Changing a minibinder against an HK97 gp10 family phage protein

The target was an HK97 gp10 family protein from an uncultured Caudovirales phage, possibly a single domain of it: MKKLLTAIQKAAADTASFVEHDIRRSALAHGWDKDVVANTHVSYEGGDFKVHTSPEHASRAFVHEYGNEATRPTAVIRKYNNNPGKASEAFVTHLQHHMRGK

The starting minibinder had 84 residues: SESEESLGENGEIARIPFFSAMLRQNPDAYEFFKEAIKELENEEFEDEEERKAFEEFKENFRAFERWMARGGEEEEEEEEEEEE

Folding the sequences together gives this model.
């Protein structure tokens, strides 16, 4: 039974890594600065994937995602949030795998 | 503790509501977690860390169930406005 909670954490971490990679690819495709992308990370926290950067990149990342008066939003993260598709499948698959003791 | 809170909140761009969205899209996963919670409620955790992880997991699952009871579209309006 304690293995379920460990499996959840492992599956969540694996899925967060997948989501991070996918968001980075989408961000590059939508014109985010490369250094901002390289410093954008995803972690699993409290049932959500938290998308975060280092403090010195946060302002640019925020402008890339949400836009401002001069820049259109790319909505890379928000569009992902509307279609978690492969992330959901990955998490369930990883969880089931870990529950079988693998 | 307050240092960890500060660190965890700095640099956050967005949160992707994953657990609820996953359950919404996957009825099999919903049933799996519902069953898992029932089994774990009957277990005694030896490790306080494991007990806290279970309580967080259970709270997230309950939050999803409340969301379903409200029709499940509470945040959709905000997302549509932002998408424009």
């Amino acid at each position: 039974m304690k293995k379920l909670l460990t499996a959840i954490q492992k599956a969540a971490a694996d899925t967060a890594s997948f989501v991070e990679h996918d968001i980075r690819r989408s961000a590059l495709a939508h014109g985010w600065d490369k250094d901002v992308v390289a410093n954008t990370h995803v972690s699993y926290e409290g049932g959500d994937f938290k998308v975060h950067t280092s403090p010195e990149h946060a302002s640019r990342a925020f402008v890339h995602e949400y836009g401002n008066e001069a820049t259109r939003p790319t909505a890379v993260i928000r569009k992902y949030n509307n279609n978690p598709g492969k992330a959901s499948e990955a998490f369930v698959t990883h969880l089931q795998h870990h529950m079988r003791g693998k | 503790s307050e240092s960890e809170e500060s660190l965890g909140e700095n640099g956050e761009i967005a949160r992707i509501p994953f657990f609820s969205a996953m359950l919404r899209q996957n009825p099999d996963a919903y049933e799996f977690f519902k069953e898992a919670i029932k089994e774990l409620e009957n277990e005694e955790f030896e490790d306080e860390e494991e007990r806290k992880a279970f309580e967080e997991f259970k709270e997230n699952f309950r939050a999803f169930e409340r969301w379903m009871a409200r029709g499940g579209e509470e945040e959709e309006e905000e997302e549509e406005e932002e998408e424009e």

All structures and binding outcomes here were computed, and none came from an experiment.

The first candidate, E56D/F57L, was predicted to bind better than the start and became the current lead. Both positions sat in the binder's third helix. Phe57 had rested against the target's Ile8, whereas the smaller leucine only grazed Leu5 and Ile8. Neither acid at 56 made steady contact, so the contacts did not explain the gain.

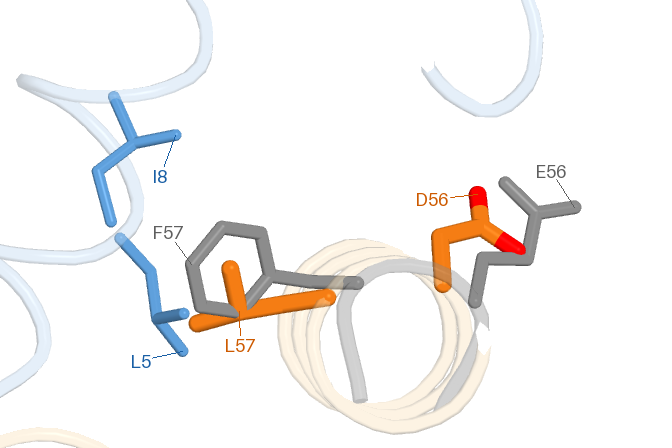
E56D/F57L beside target Leu5 and Ile8, with old side chains gray, new ones orange and target residues blue. In every panel, a dashed line is a polar contact in that particular model; the text goes by what most predictions agree on, which may be fewer bonds.

Predicted affinity for I13W/A36I/E43D seemed about the same as the current lead's, so the lead stayed. In the binder's second strand, tryptophan kept isoleucine's backbone hydrogen bond to target Val51 and reached Trp32 and Phe62, but gave up His52. Helical Ile36 settled against target Leu4, while shortening the loop acid at 43 lost target Met1. Gains and losses may have cancelled.

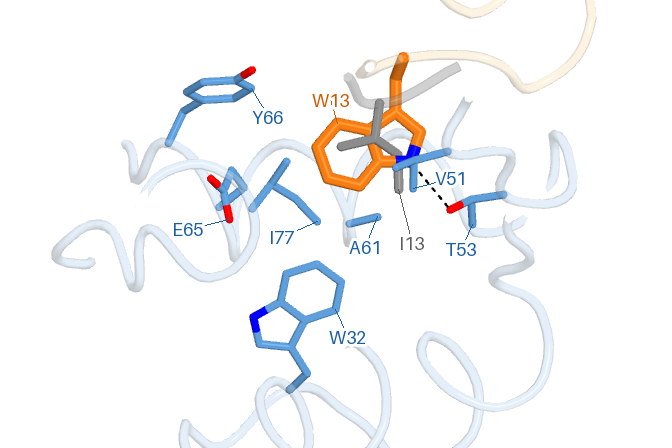
I13W with target Trp32, Val51, Thr53, Ala61, Glu65, Tyr66 and Ile77.

The modelled interaction of L7H/F19T/N60V lost strength against the current lead, and it was dropped. In the binder, first-strand Leu7 had covered target Ala58 and Phe62, first-helix Phe19 had lain against Gly47, and third-helix Asn60 had hydrogen-bonded to Gly46's backbone. Valine's side chain cannot make that bond, and the other replacements were more polar. The complex could not be modelled reliably, leaving the cause uncertain.

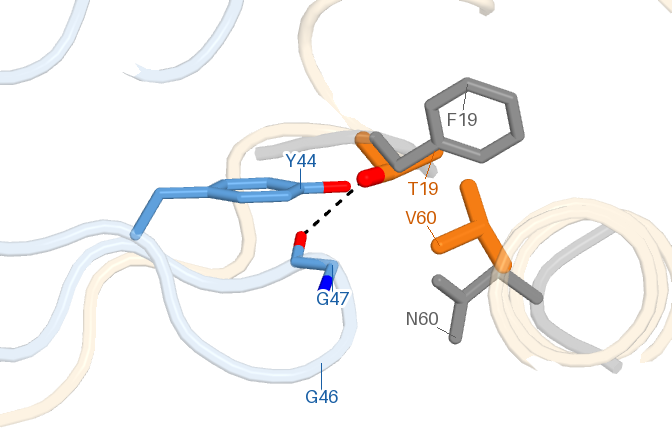
F19T/N60V near target Tyr44, Gly46 and Gly47.

The predicted interaction benefited from A29Y, which became the current lead. Alanine in the binder's second helix had made no steady contact. Tyrosine reached a target helix, leaning on Val92 and hydrogen-bonding to Gln96. This lone change earned the credit, probably because a ring with a polar tip suited those neighboring nonpolar and polar side chains.

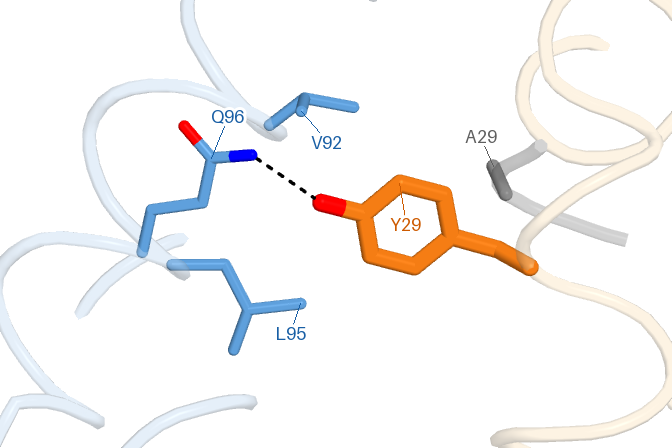
A29Y with target Val92, Leu95 and Gln96.

It seemed that F18Y/F19M left predicted affinity lower, so it was set aside. The binder's loop residue Phe18 had nestled among target Phe49, Ala87, Ser88 and Phe91. Tyrosine shifted toward Ile8, Ala12 and Tyr44, and Met19 made no steady contact. Both positions lost their backbone hydrogen bonds to target Gly47. The added hydroxyl may have fitted this largely nonpolar site poorly, though methionine could equally have been responsible.

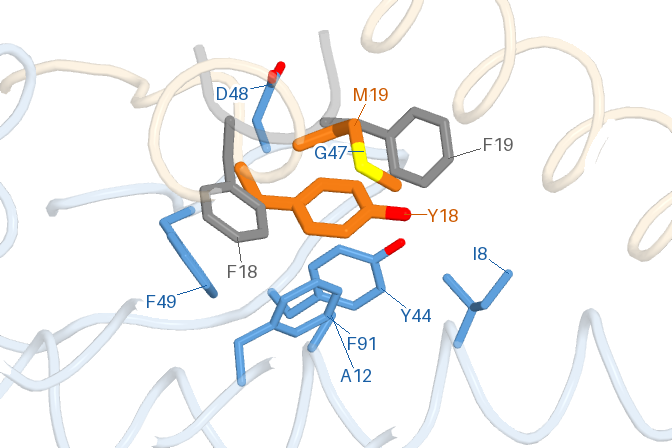
F18Y/F19M with target Ile8, Ala12, Tyr44, Gly47, Asp48, Phe49 and Phe91.

With E12L/E83S in place, the binder outperformed the current lead in the predictions and replaced it. In the second strand, Glu12 had touched target Lys50, and leucine extended that contact to His52. Position 83, in the last helix, stayed clear of the target. Leucine was the likelier contributor, since it could cover both lysine's hydrocarbon stem and histidine's ring.

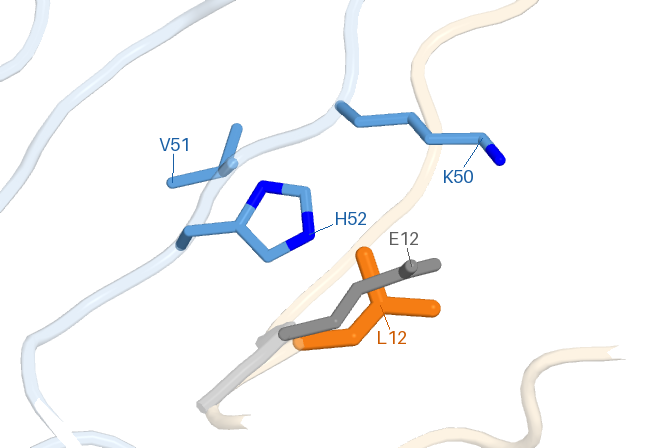
E12L with target Lys50, Val51 and His52.

A14W/P17R was predicted to bind worse and was dropped. In the binder's second strand, Ala14 had touched target Ile77 and paired with Val51's backbone. Tryptophan kept both, added Ala61 and Glu65, and hydrogen-bonded to Tyr66. Arg17, like proline, only skimmed the target, while binder Gly11 lost its backbone bond to target Thr53. Tryptophan's contacts looked favorable, so losing proline's rigidity may have been the cost.

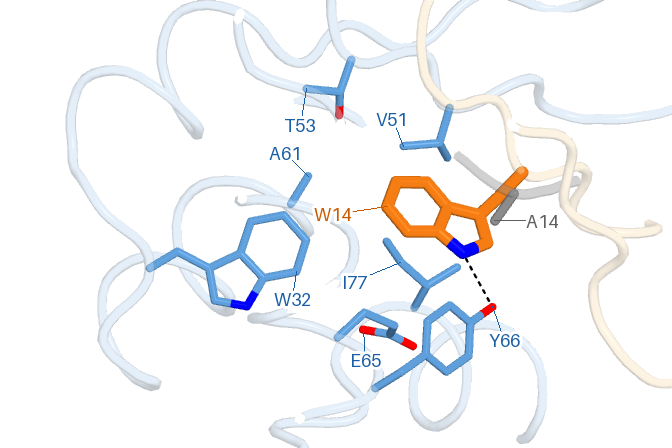
A14W with target Trp32, Val51, Thr53, Ala61, Glu65, Tyr66 and Ile77.

Computed affinity for G8A/L57Y appeared far below the current lead's, and it was discarded. The binder's loop Gly8 had brushed target Phe62, and helical Leu57 had brushed Leu5 and Ile8. No dependable model of the new complex emerged. Alanine might have strained a turn, or tyrosine might have been unwelcome beside that nonpolar patch.

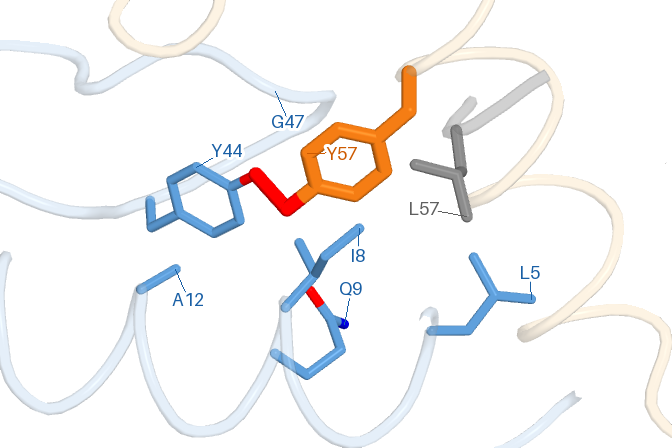
L57Y near target Leu5, Ile8, Gln9, Ala12, Tyr44 and Gly47.

The predicted interaction of L12E/D56E lost strength against the current lead, which stayed. Both changes restored starting residues. Binder Glu12 kept target Lys50 but lost His52, and Glu56 only grazed target Gly46, where aspartate had sat closely. This supported leucine at 12 and the shorter acid at 56, without separating their effects.

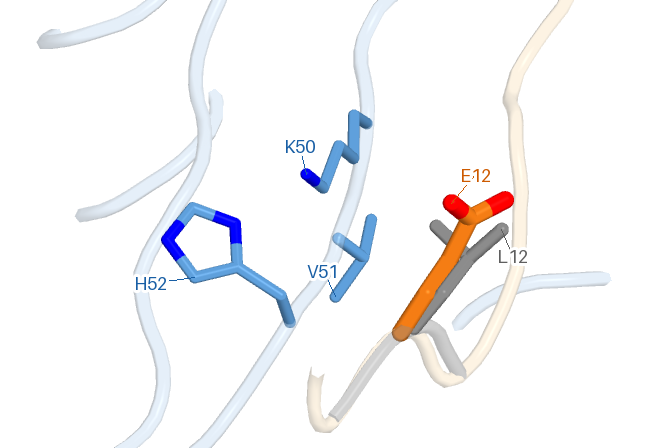
L12E with target Lys50, Val51 and His52.

The modelled interaction suffered badly with P17L/Y29I, and it was rejected. In the binder's second helix, isoleucine still touched target Val92 but could not reproduce tyrosine's hydrogen bond to Gln96. Leu17 gained a backbone bond to target Asn81, yet neighboring Phe18 lost its own to target Gly47. Losing tyrosine's reach and proline's constraint could both have mattered.

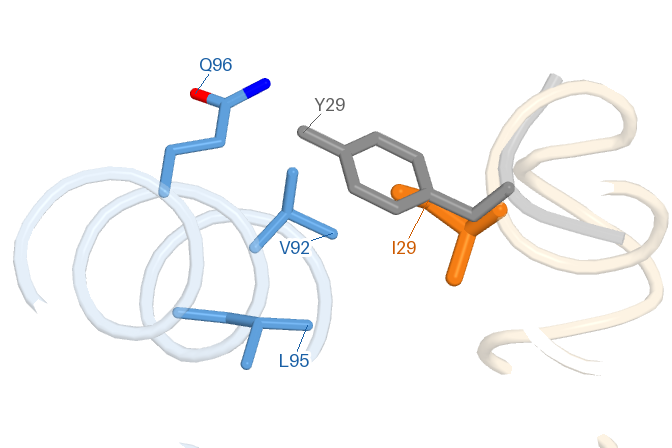
Y29I with target Val92, Leu95 and Gln96.

E9D/A14W/M22F seemed to raise predicted affinity and became the current lead. Binder Trp14 went beyond alanine's Ile77 contact to lie against target Val51 and Glu65 and hydrogen-bond to Tyr66. In the first helix, Phe22 kept methionine's contacts with target Ser88 and Phe91 and added Val92, a natural partner for a nonpolar ring. Loop Asp9 just reached target Pro55, where glutamate had made no steady contact.

The nearby strand also rearranged: binder Leu12 took over Gly11's backbone bond to target Thr53 and faced Ala58, Ala61 and Phe62, while Ile13 faced Lys50 and His52. No change was isolated, but tryptophan's success alongside Pro17 cast further suspicion on the earlier P17R.

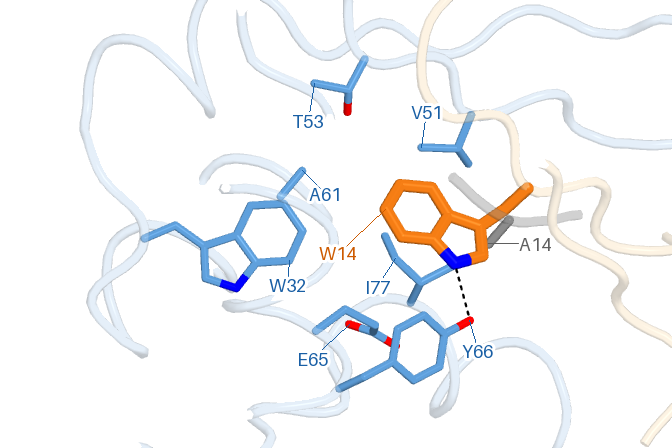
A14W with target Trp32, Val51, Thr53, Ala61, Glu65, Tyr66 and Ile77.

With G11S/E39M/E50Q, the binder underperformed the current lead computationally and was not kept. Loop Gly11 had skimmed the target from His52 to Pro55 and at Ala58. Serine skimmed less of it, and binder Asn10 lost its backbone bond to target His52. In the binder's helices, Met39 newly grazed target Met1, and Gln50 traded faint contacts for a hydrogen bond to target Thr6. Those gains may not have offset a disturbed loop.

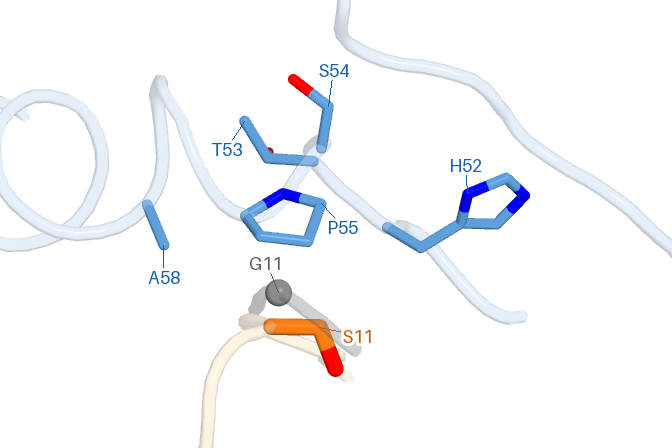
G11S with target His52, Thr53, Ser54, Pro55 and Ala58.

E4L/A21R brought no real predicted gain or loss, so the current lead stood. In the binder's first strand, Leu4 met target Tyr66, where glutamate had made no steady contact. First-helix Arg21 exchanged alanine's contact with target Pro84 for hydrogen bonds to Asn81. However, binder Ser3 lost its bond to that asparagine and Ile16 lost target Ile77 and Tyr80, suggesting an even trade.

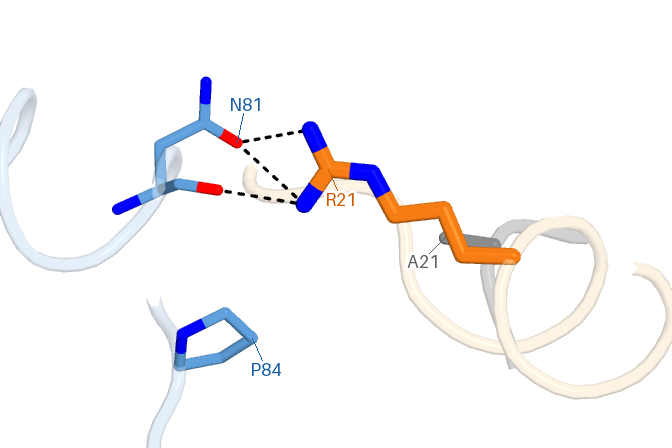
A21R with target Asn81 and Pro84.

Expected affinity for F54V was far lower than the current lead's, and it was dropped. Phe54, in the binder's third helix, had only brushed target Leu5, and valine actually made firmer contact, so this contact did not explain the fall. The ring may have supported the binder's own fold, and valine also suits helices poorly. Binder Ser3 and Ile16 lost contacts too, consistent with a wider shift.

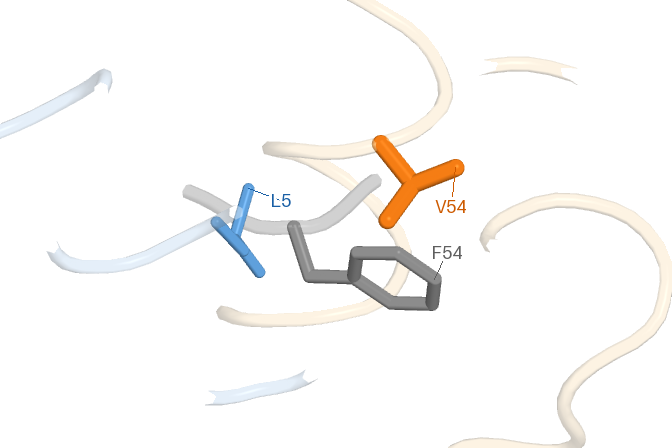
F54V beside target Leu5.

The computed interaction of G11S/A36G lost much strength against the current lead, and it was discarded. Binder Ser11 pressed on target Pro55 in place of glycine's broad, light contact, and Asn10 again lost its bond to target His52. Gly36 grazed target Leu4 just as alanine had, but glycine may have destabilized the binder's second helix.

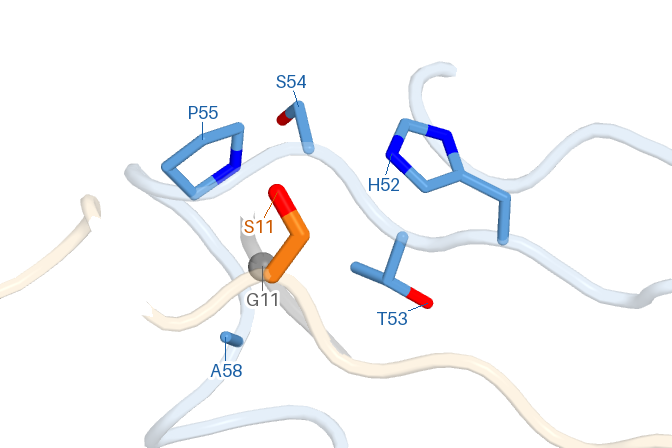
G11S with target His52, Thr53, Ser54, Pro55 and Ala58.

The predicted interaction suffered with E5S/G11S/F45I, so the current lead remained. In the binder's first strand, serine lost Glu5's hydrogen bond and close contact with target Tyr66. Loop Phe45 had covered target Lys2 and Leu5, whereas isoleucine merely grazed Leu5. Both replacements probably lacked reach. Ser11 made only light contact and again coincided with losing Asn10's bond, suggesting that this loop preferred glycine, although G11S was never tested alone.

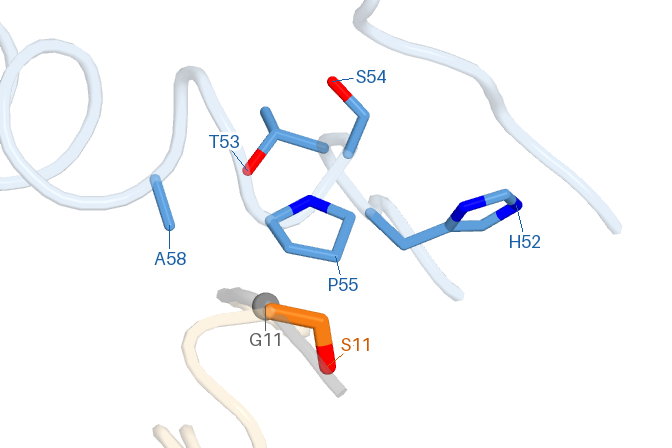
G11S with target His52, Thr53, Ser54, Pro55 and Ala58.

E39M seemed to leave predicted affinity about where it was, and it was not adopted. In the binder's second helix, methionine reached target Met1, which glutamate had not steadily done, while binder Leu57 lost target Ile8. This neutral result pointed to G11S or E50Q as the likelier trouble in G11S/E39M/E50Q.

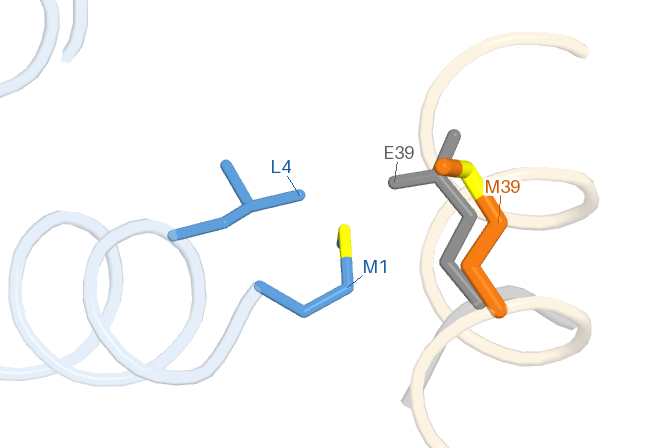
E39M near target Met1 and Leu4.

The best design overall carried E9D/E12L/A14W/M22F/A29Y/E56D/F57L/E83S. It had a confidently modelled interface and was predicted to bind far better than the start: SESEESLGDNGLIWRIPFFSAFLRQNPDYYEFFKEAIKELENEEFEDEEERKAFEDLKENFRAFERWMARGGEEEEEEEEEESE

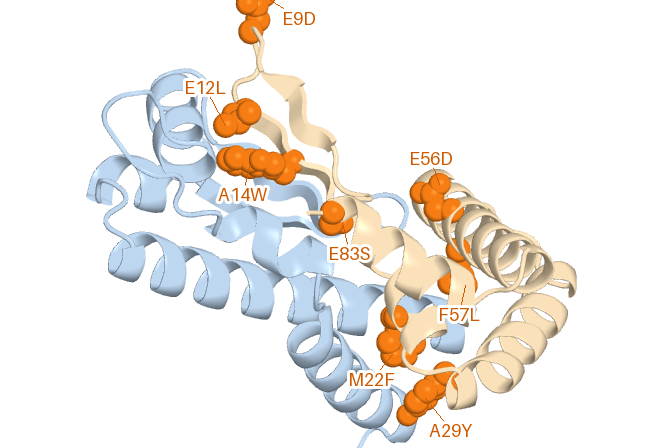
The final complex, with the target pale blue, the binder pale orange and side chains differing from the start as orange spheres.

The predictions favored a binder whose positions 12, 14, 16, 18 and 19 made backbone hydrogen bonds along the target from Thr53 to Gly47. That stretch carried nonpolar side chains: Leu12 against target Ala58, Ala61 and Phe62, Trp14 and Ile16 over Val51 and Ile77, and Phe18 between Phe49 and Phe91. Binder Phe22 and Tyr29 supplied aromatic cover for target Val92, with the tyrosine supported by a single change, although its Gln96 bond was absent from the final model. Binder Phe33, Leu40, Phe45 and Leu57 covered the target's nonpolar Leu5 and Ile8. Polar contacts came from binder Glu5 to target Tyr66, Arg15 to Glu45, and Asn60 to Gly46.

The predictions most clearly disfavored replacing binder Phe54 with valine. On evidence from combined changes, they also favored keeping Gly8, Gly11, Pro17 and both Phe18 and Phe19, and avoiding glycine at 36 or tyrosine at 57. Extra contacts at binder positions 4, 21 and 39 brought no net predicted benefit when others were lost elsewhere.